# Design review: an antibody Fv against diphthamide biosynthesis protein 3

The target is diphthamide biosynthesis protein 3 from Trypanosomatidae: MEEFHYEEVQLSEMTLEDGVLRFPCPCGDLFELLLEDFISGSDVAQCPTCSLTIKVLFSKEEKNHFLALNTVGDVCAAAA

The starting Fv, numbered sequentially along each chain: VH: QITLKESGPTLVKPTQTLTLTCTVSGFSLTDYHVHWIRQPPGKALEWLGVIYSNDYKLVNAAFMSRLTITKDNSKNQVVLTMNNMDPVDTATYYCARLDQPRRSFDYWGQGTLVTVSS VL: DIQMTQSPSSLSASVGDRVTITCKASQDIRYVLAWYQQKPGKAPKLLIYDASNRFTGVPDRFSGSGYGTDFTFTISSLQPEDIATYFCQQIFRAPFTFGQGTKLEIK

Modelled complex:
């Protein structure tokens, strides 16, 4: 059985704050995806209140660019 | 059965390059991320870096100039290369698998003690 | 770097005692914290993930709690085989940092 999502959202539409990617949920809360989960391969954000999910859409190049901008500082990042 | 095993030299002279190989079994390097972690004798564990299943890499900034992680998916091997070794780098070196759903290191290698001494 | 500070550095307790170890993060890490047991000469073993969930096969006497910056690990009734060093670790943001450890001895 394939998983169903409320919506598919471009990575560029997500907001990153304090290690969490967020997008508005229709219930009034926010869909959340931890940055480390995203780096590790997850593309699904979940609302903690209503449990709806969204799929985050991106190309390999978009993900690499996003990570290069948002993981610099205490670590050194390199694309495959 | 899931296993990881570190192999390589146990004695290295200062300024030499350390190469350690982590050989994995029971899972695919295309599905899981492998990290390197070390523990100096009697001290805390220190995270060194990761190579992700998609070949993306993160390295602790303290080691960025001298540490490289590579892998060969077909050989089930992850390789740590660390240049310009110093006596302060004496430690037990572990490779470990991150279980992404549980956000934790569920399987570790046995570790290999590397001593850096003249 | 997110710093992880454990208390106490060492402790000694009797079989059957309740043991509590704390871990403080220098920044909010939500619930993304693990606890490990390490016996001399061995690799760490995972006990608790996501602050409060026992890993498969871990006895019920081990538990964890906390959210944000303050975390607690408890052994409800200490057993002889629990002699080890215990570490917390955050996996919220790289570099993934460890507490300095708590050495547990049995009287």
């Amino acid at each position: 059985m394939e998983e169903f999502h409320y919506e598919e959202v471009q990575l560029s539409e997500m907001t990153l704050e304090d290690g969490v990617l967020r997008f508005p949920c229709p219930c009034g809360d926010l869909f959340e995806l931890l940055l480390e989960d995203f780096i590790s391969g997850s593309d699904v954000a979940q609302c903690p209140t209503c449990s709806l999910t969204i799929k985050v859409l991106f190309s390999k190049e978009e993900k690499n660019h996003f990570l290069a901008l948002n993981t610099v500082g205490d670590v050194c990042a390199a694309a495959a | 059965q899931i296993t990881l095993k570190e192999s390589g030299p146990t004695l290295v002279k200062p300024t030499q390059t350390l190469t350690l190989t982590c050989t994995v079994s029971g899972f695919s390097l295309t599905d899981y991320h492998v990290h390197w972690i070390r523990q100096p004798p009697g001290k805390a564990l220190e995270w060194l870096g990761v190579i992700y299943s998609n070949d993306y890499k993160l390295v602790n900034a303290a080691f960025m100039s001298r540490l490289t992680i590579t892998k060969d998916n077909s050989k089930n091997q992850v390789v740590l290369t660390m240049n310009n070794m110093d006596p302060v780098d004496t430690a037990t070196y572990y490779c470990a698998r991150l279980d992404q759903p549980r956000r934790s290191f569920d399987y570790w290698g046995q570790g290999t003690l590397v001593t850096v001494s003249s | 770097d997110i710093q992880m500070t454990q208390s106490p550095s060492s402790l000694s307790a009797s079989v059957g005692d309740r043991v509590t170890i704390t871990c403080k993060a220098s920044q909010d890490i939500r619930y993304v914290l693990a606890w490990y047991q390490q016996k001399p000469g061995k690799a760490p073993k995972l006990l608790i993930y996501d602050a409060s969930n026992r890993f498969t096969g871990v006895p019920d006497r081990f538990s964890g709690s906390g959210y944000g910056t303050d975390f607690t690990f408890t052994i409800s009734s200490l057993q002889p085989e629990d002699i080890a060093t215990y570490f917390c670790q955050q996996i919220f943001r790289a570099p993934f940092t460890f507490g300095q450890g708590t050495k547990l001895e049995i009287k």

Every structure here is predicted, and every binding outcome is inferred from those models rather than measured.

## 1. Heavy Y56H

Heavy Tyr56, in CDR-H2, lies against target Leu67, Ala77, Ala78 and Ala79. Following Y56H, the complex is predicted to be far less stable, and the starting design remains the parent.

The variant has no reliable binding pose. Histidine is smaller and more polar than tyrosine, so it probably covers this nonpolar patch poorly.

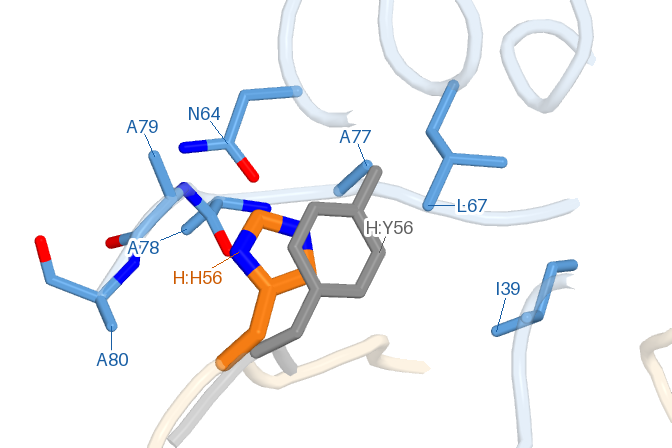
Heavy Y56H laid onto the parent's pose, with the old side chain gray, the new one orange and target residues, including Leu67 and Ala77 to Ala80, blue. Dashes in these pictures mark polar contacts in a single prediction; the description keeps to bonds found in a majority of the models.

## 2. Heavy R103Y and light P95I

Heavy Arg103, in CDR-H3, forms a salt bridge with target Asp37 and touches target Leu34, while light Pro95, in CDR-L3, rests on target Asp74 and Val75. After R103Y and P95I, the binder is expected to hold the target far more loosely than the parent does.

The model cannot place this variant with confidence. Tyrosine lacks the charge for the salt bridge, and isoleucine may reshape a loop that proline constrains. Either could be responsible.

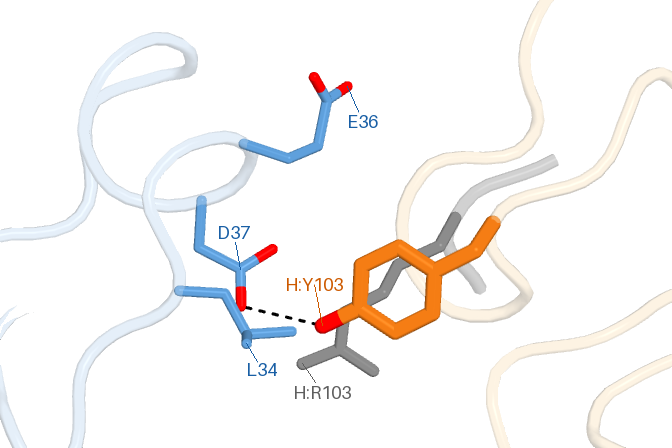
Heavy R103Y beside target Leu34, Glu36 and Asp37.

## 3. Heavy H33D and heavy Y56K

Heavy His33, in CDR-H1, sits against target Ser40 and hydrogen-bonds to its backbone. Heavy Tyr56 covers target Leu67 and the nearby alanines. For the H33D and Y56K variant, predicted binding deteriorates sharply.

No dependable contacts emerge. Aspartate may lose the hydrogen bond, and lysine brings a charge to a nonpolar surface, but this pairing cannot separate their effects.

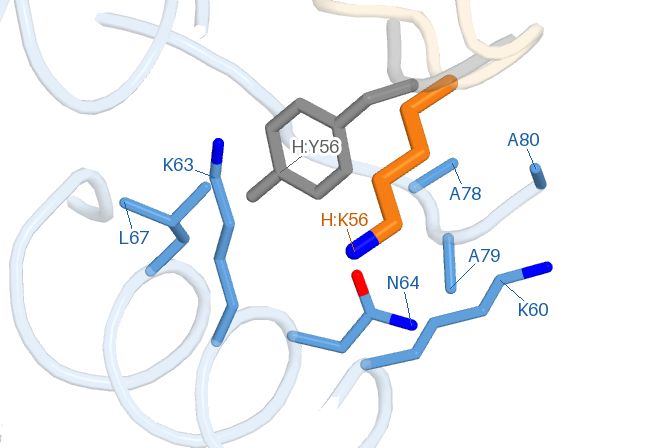
Heavy Y56K overlaid on the parent's pose, near target Lys60, Lys63, Leu67 and Ala78 to Ala80.

## 4. Heavy D55Y

Heavy Asp55, in CDR-H2, touches Ala80, the last residue of the target sequence. Following D55Y, the modelled complex is much less stable.

The pose becomes uncertain. A bulky ring may not fit beside the end of the target chain, or the loop may depend on aspartate, which often favors tight turns.

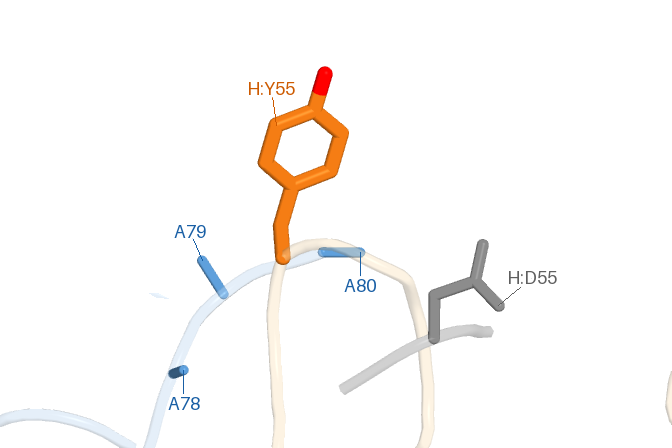
Heavy D55Y laid onto the parent's pose beside target Ala78, Ala79 and Ala80.

## 5. Heavy L58W and light R30Q

Heavy Leu58, in CDR-H2, contacts target Ala77. Light Arg30, in CDR-L1, forms a salt bridge with target Glu32, touches target Val20 and lies near the like charge of target Arg22. After L58W and R30Q, the binder's predicted hold is far looser than the parent's.

The new contacts cannot be read reliably. Heavy Lys57 and Val59 make backbone hydrogen bonds to target Ala78 and Cys76, and a tryptophan between them could disturb that pairing. Glutamine also removes a charge, so the cause is unresolved.

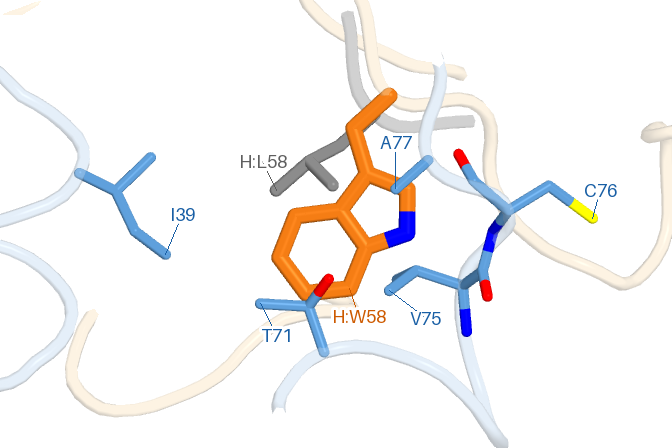
Heavy L58W overlaid on the parent's pose, with target Ile39, Thr71 and Val75 to Ala77.

## 6. Heavy Y56K

Lysine replaces heavy Tyr56 over target Leu67 and Ala77 to Ala79, this time alone. For the Y56K variant, binding is predicted to deteriorate greatly.

No convincing pose is found. Histidine and lysine both fare badly here, which suggests that the patch needs the broad hydrophobic face of tyrosine.

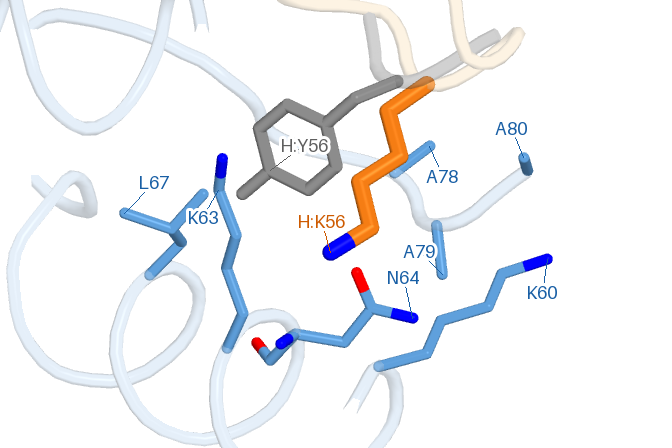
Heavy Y56K on the parent's pose, among target Lys63, Asn64, Leu67 and Ala78 to Ala80.

## 7. Heavy N54D and light F92R

Heavy Asn54, in CDR-H2, only grazes target Lys63 and Ala80, while light Phe92, in CDR-L3, lies on target Gly19 and Val20. Following N54D and F92R, the computed complex is less stable, and the parent is kept.

The variant's placement is uncertain. Exchanging an aromatic ring for a charge on a nonpolar contact is a plausible cause, although neither mutation is tested alone.

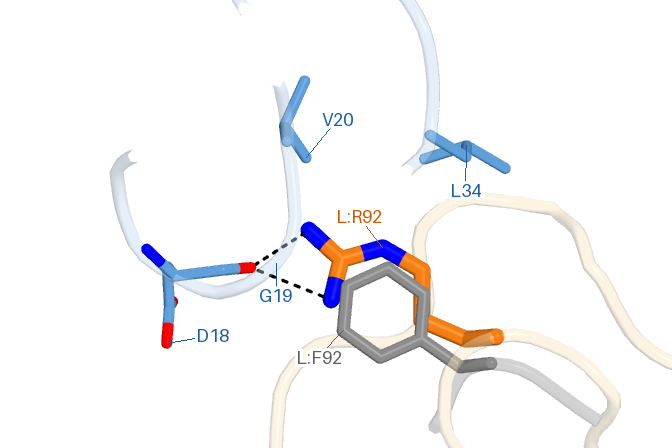
Light F92R with target Asp18, Gly19, Val20 and Leu34.

## 8. Light R30K

Lysine replaces light Arg30, which pairs with target Glu32 and touches target Val20. After R30K, the binder is expected to hold on about as tightly as the parent does, and the mutation is not carried forward.

Light Lys30 loses both contacts and stays close to target Arg22. The salt bridge therefore seems to contribute little, at least while a positive charge remains here.

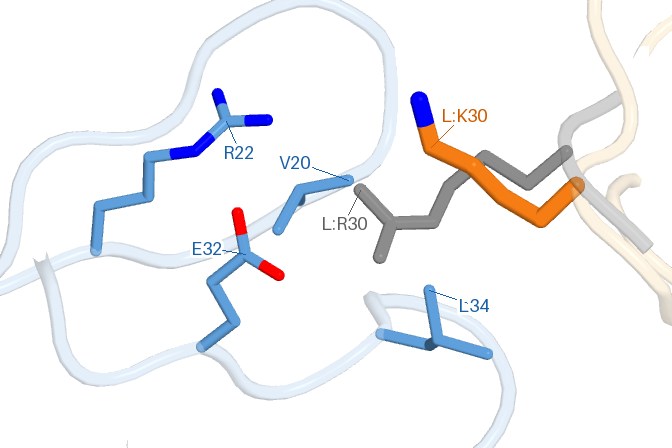
Light R30K near target Val20, Arg22, Glu32 and Leu34.

## 9. Heavy N54D and light I91L

Heavy Asn54 makes marginal contact with target Lys63 and Ala80, as light Ile91, in CDR-L3, does with target Glu36. For the N54D and I91L variant, predicted binding improves, and it becomes the parent.

Both new residues keep the same faint contacts, which leave the gain unexplained. Aspartate may attract target Lys63, or leucine may seat its loop better, but the credit belongs to the pair.

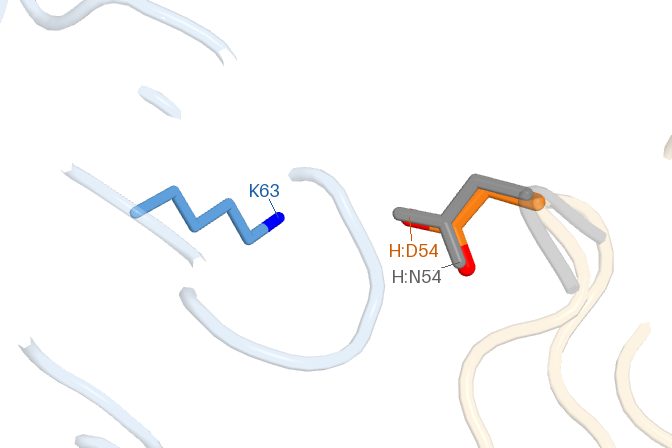
Heavy N54D beside target Lys63.

## 10. Heavy H33D

On the new parent, aspartate replaces heavy His33, the hydrogen-bond partner of the target Ser40 backbone. Following H33D, the complex is predicted to be far less stable.

The model gives no trustworthy pose. Aspartate is shorter and, when charged, cannot donate a hydrogen bond. It may also be repelled by target Glu36 and Asp37 on the same helix as Ser40.

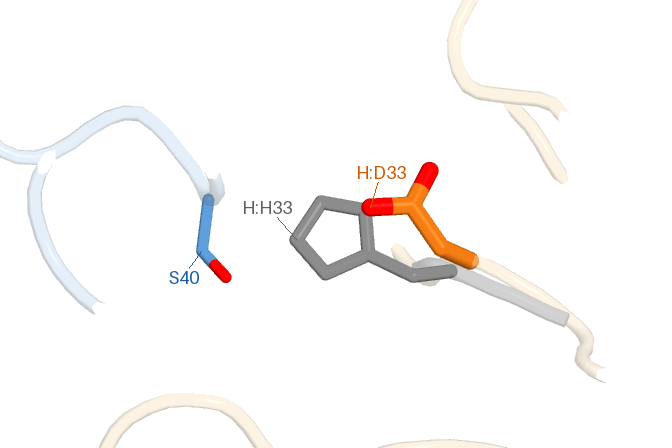
Heavy H33D laid onto the parent's pose at target Ser40.

## 11. Heavy D55Y

Heavy Asp55, which touches target Ala80, again becomes tyrosine, now with heavy Asp54 beside it. After D55Y, the modelled binder holds the target much more loosely than the parent does.

The pose is again unresolved. A neighboring aspartate does not compensate, suggesting that size or local geometry at heavy position 55 matters more than simply having a negative charge in the loop.

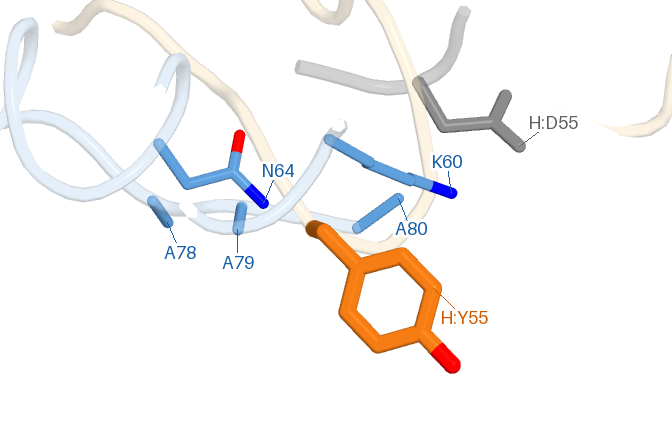
Heavy D55Y overlaid on the parent's pose, with target Lys60, Asn64 and Ala78 to Ala80.

## 12. Light A94G

Light Ala94, in CDR-L3, just brushes target Val75. For the A94G variant, computed binding deteriorates steeply.

No reliable pose remains, and so slight a contact hardly explains the loss. Glycine may loosen the loop that presents light Phe92, Pro95 and Phe96 to the target.

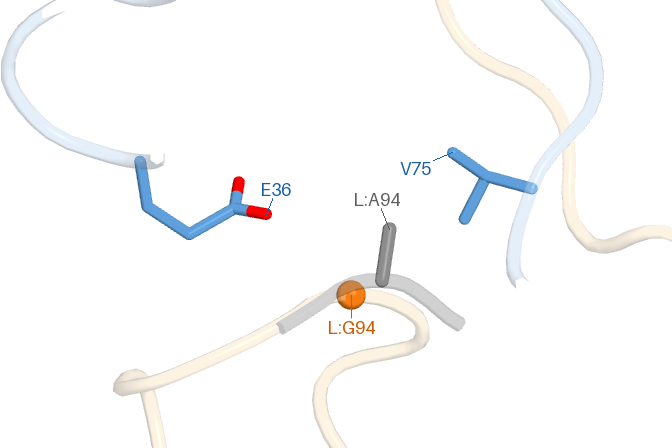
Light A94G with target Glu36 and Val75.

## 13. Light A94D

The same light Ala94, at the edge of target Val75, becomes aspartate. Following A94D, the predicted complex is far less stable.

Its contacts cannot be assigned. Aspartate would put a charge near target Val75 and the acidic Asp74. Together with the glycine result, this suggests a site suited to a small nonpolar residue that limits backbone flexibility.

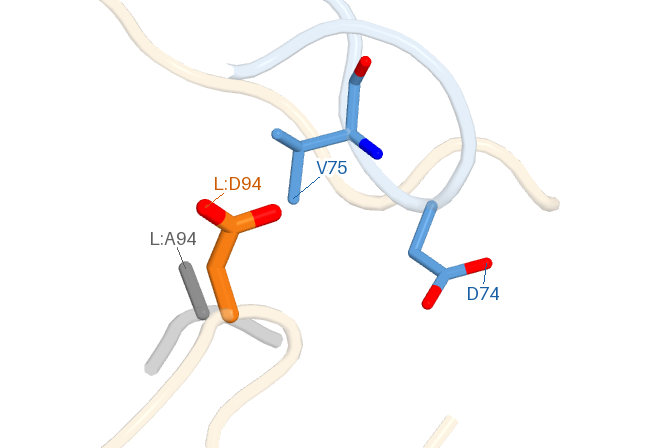
Light A94D laid onto the parent's pose beside target Asp74 and Val75.

## 14. Light R93P

Light Arg93, in CDR-L3, has only glancing contact with target Asp18 and Gly19. After R93P, the binder is expected to hold on far more loosely than the parent does.

The model settles on no clear arrangement. Proline restricts the backbone and removes its amide hydrogen, which may distort the loop. Losing a positive charge near target Asp18 could add to the cost.

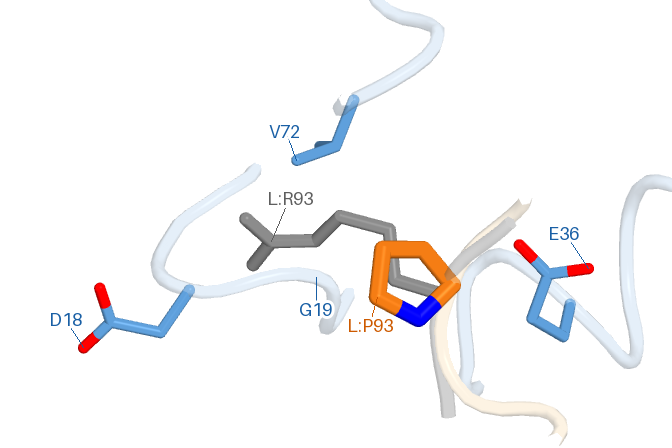
Light R93P with target Asp18, Gly19, Glu36 and Val72.

## 15. Heavy F105L

Heavy Phe105, in CDR-H3, has no consistent contact with the target. For the F105L variant, binding is predicted to improve, and the mutation joins the parent.

Heavy Leu105 makes no lasting contact either, so the effect is presumably indirect. This position typically packs between the heavy and light domains, where a smaller side chain might adjust how the loops sit.

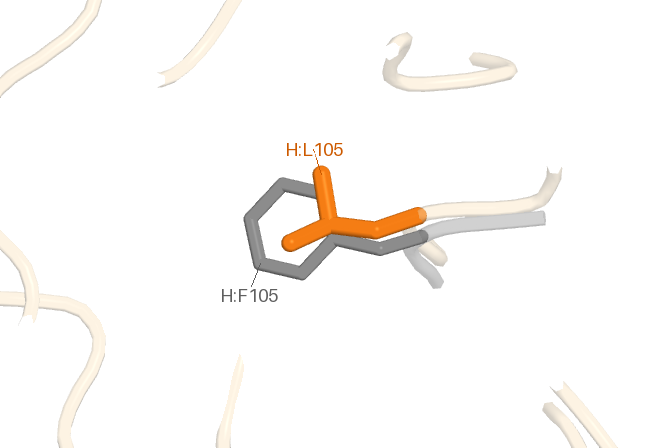
Heavy F105L, with no target residue close enough to be drawn.

## 16. Heavy L98Y

Heavy Leu98, also in CDR-H3, does not steadily engage the target. Following L98Y, the modelled complex is more stable, and this variant becomes the parent.

Heavy Tyr98 lightly touches target Glu36 and Ser40, and heavy His33 gains a further hydrogen bond to target Ser40. The larger ring may fill space beside the target helix and help orient the histidine.

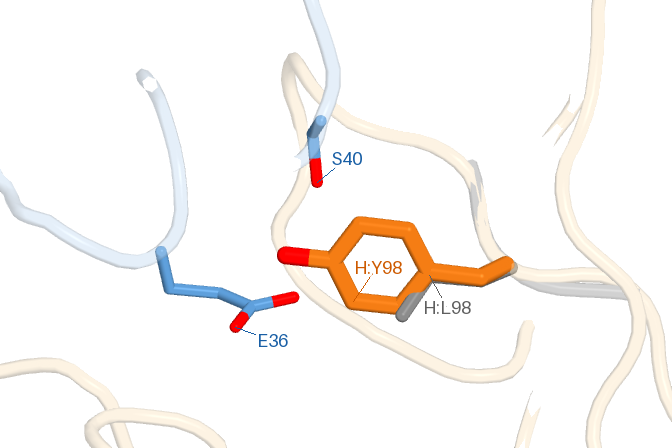
Heavy L98Y beside target Glu36 and Ser40.

## The resulting design

The best design carries heavy N54D, L98Y and F105L with light I91L. It has a confidently modelled interface and is predicted to bind far better than the start.

Its sequence: VH: QITLKESGPTLVKPTQTLTLTCTVSGFSLTDYHVHWIRQPPGKALEWLGVIYSDDYKLVNAAFMSRLTITKDNSKNQVVLTMNNMDPVDTATYYCARYDQPRRSLDYWGQGTLVTVSS VL: DIQMTQSPSSLSASVGDRVTITCKASQDIRYVLAWYQQKPGKAPKLLIYDASNRFTGVPDRFSGSGYGTDFTFTISSLQPEDIATYFCQQLFRAPFTFGQGTKLEIK

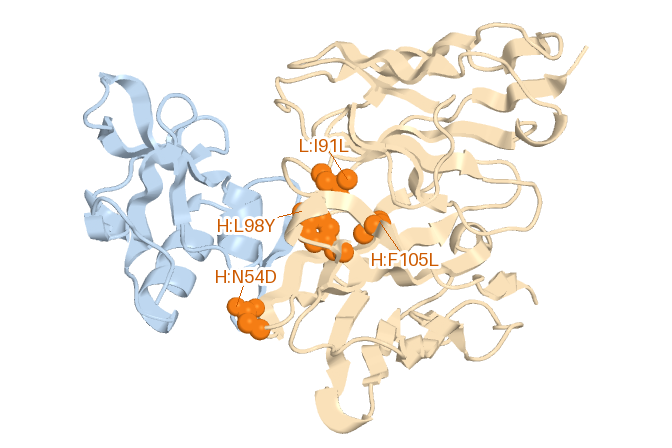
The whole final complex, with the target pale blue, the binder pale orange and the side chains that differ from the start as orange spheres.

## What the predictions favor

Along the target's C-terminal stretch, heavy Lys57, Val59 and Ala61 pair backbone to backbone with target Ala78, Cys76 and Asp74. Beside them, the predictions favor a broad aromatic face at heavy Tyr56, covering target Ile39, Leu67 and Ala77 to Ala79, and a compact aspartate at heavy position 55.

At the target helix from Glu36 to Ser40, they favor hydrogen bonding from heavy His33, with tyrosine nearby at heavy position 98. Heavy Tyr52 hydrogen-bonds to target Glu36, heavy Arg103 pairs with target Asp37, and light Phe92, Pro95 and Phe96 supply nonpolar packing, although no variant isolates any of these. Away from the main contacts, heavy Leu105 is favored, as is heavy Asp54 together with light Leu91. Light position 30 accepts arginine or lysine.

The predictions argue most clearly against histidine or lysine at heavy position 56, tyrosine at heavy 55, aspartate at heavy 33, proline at light 93, and glycine or aspartate in place of light Ala94.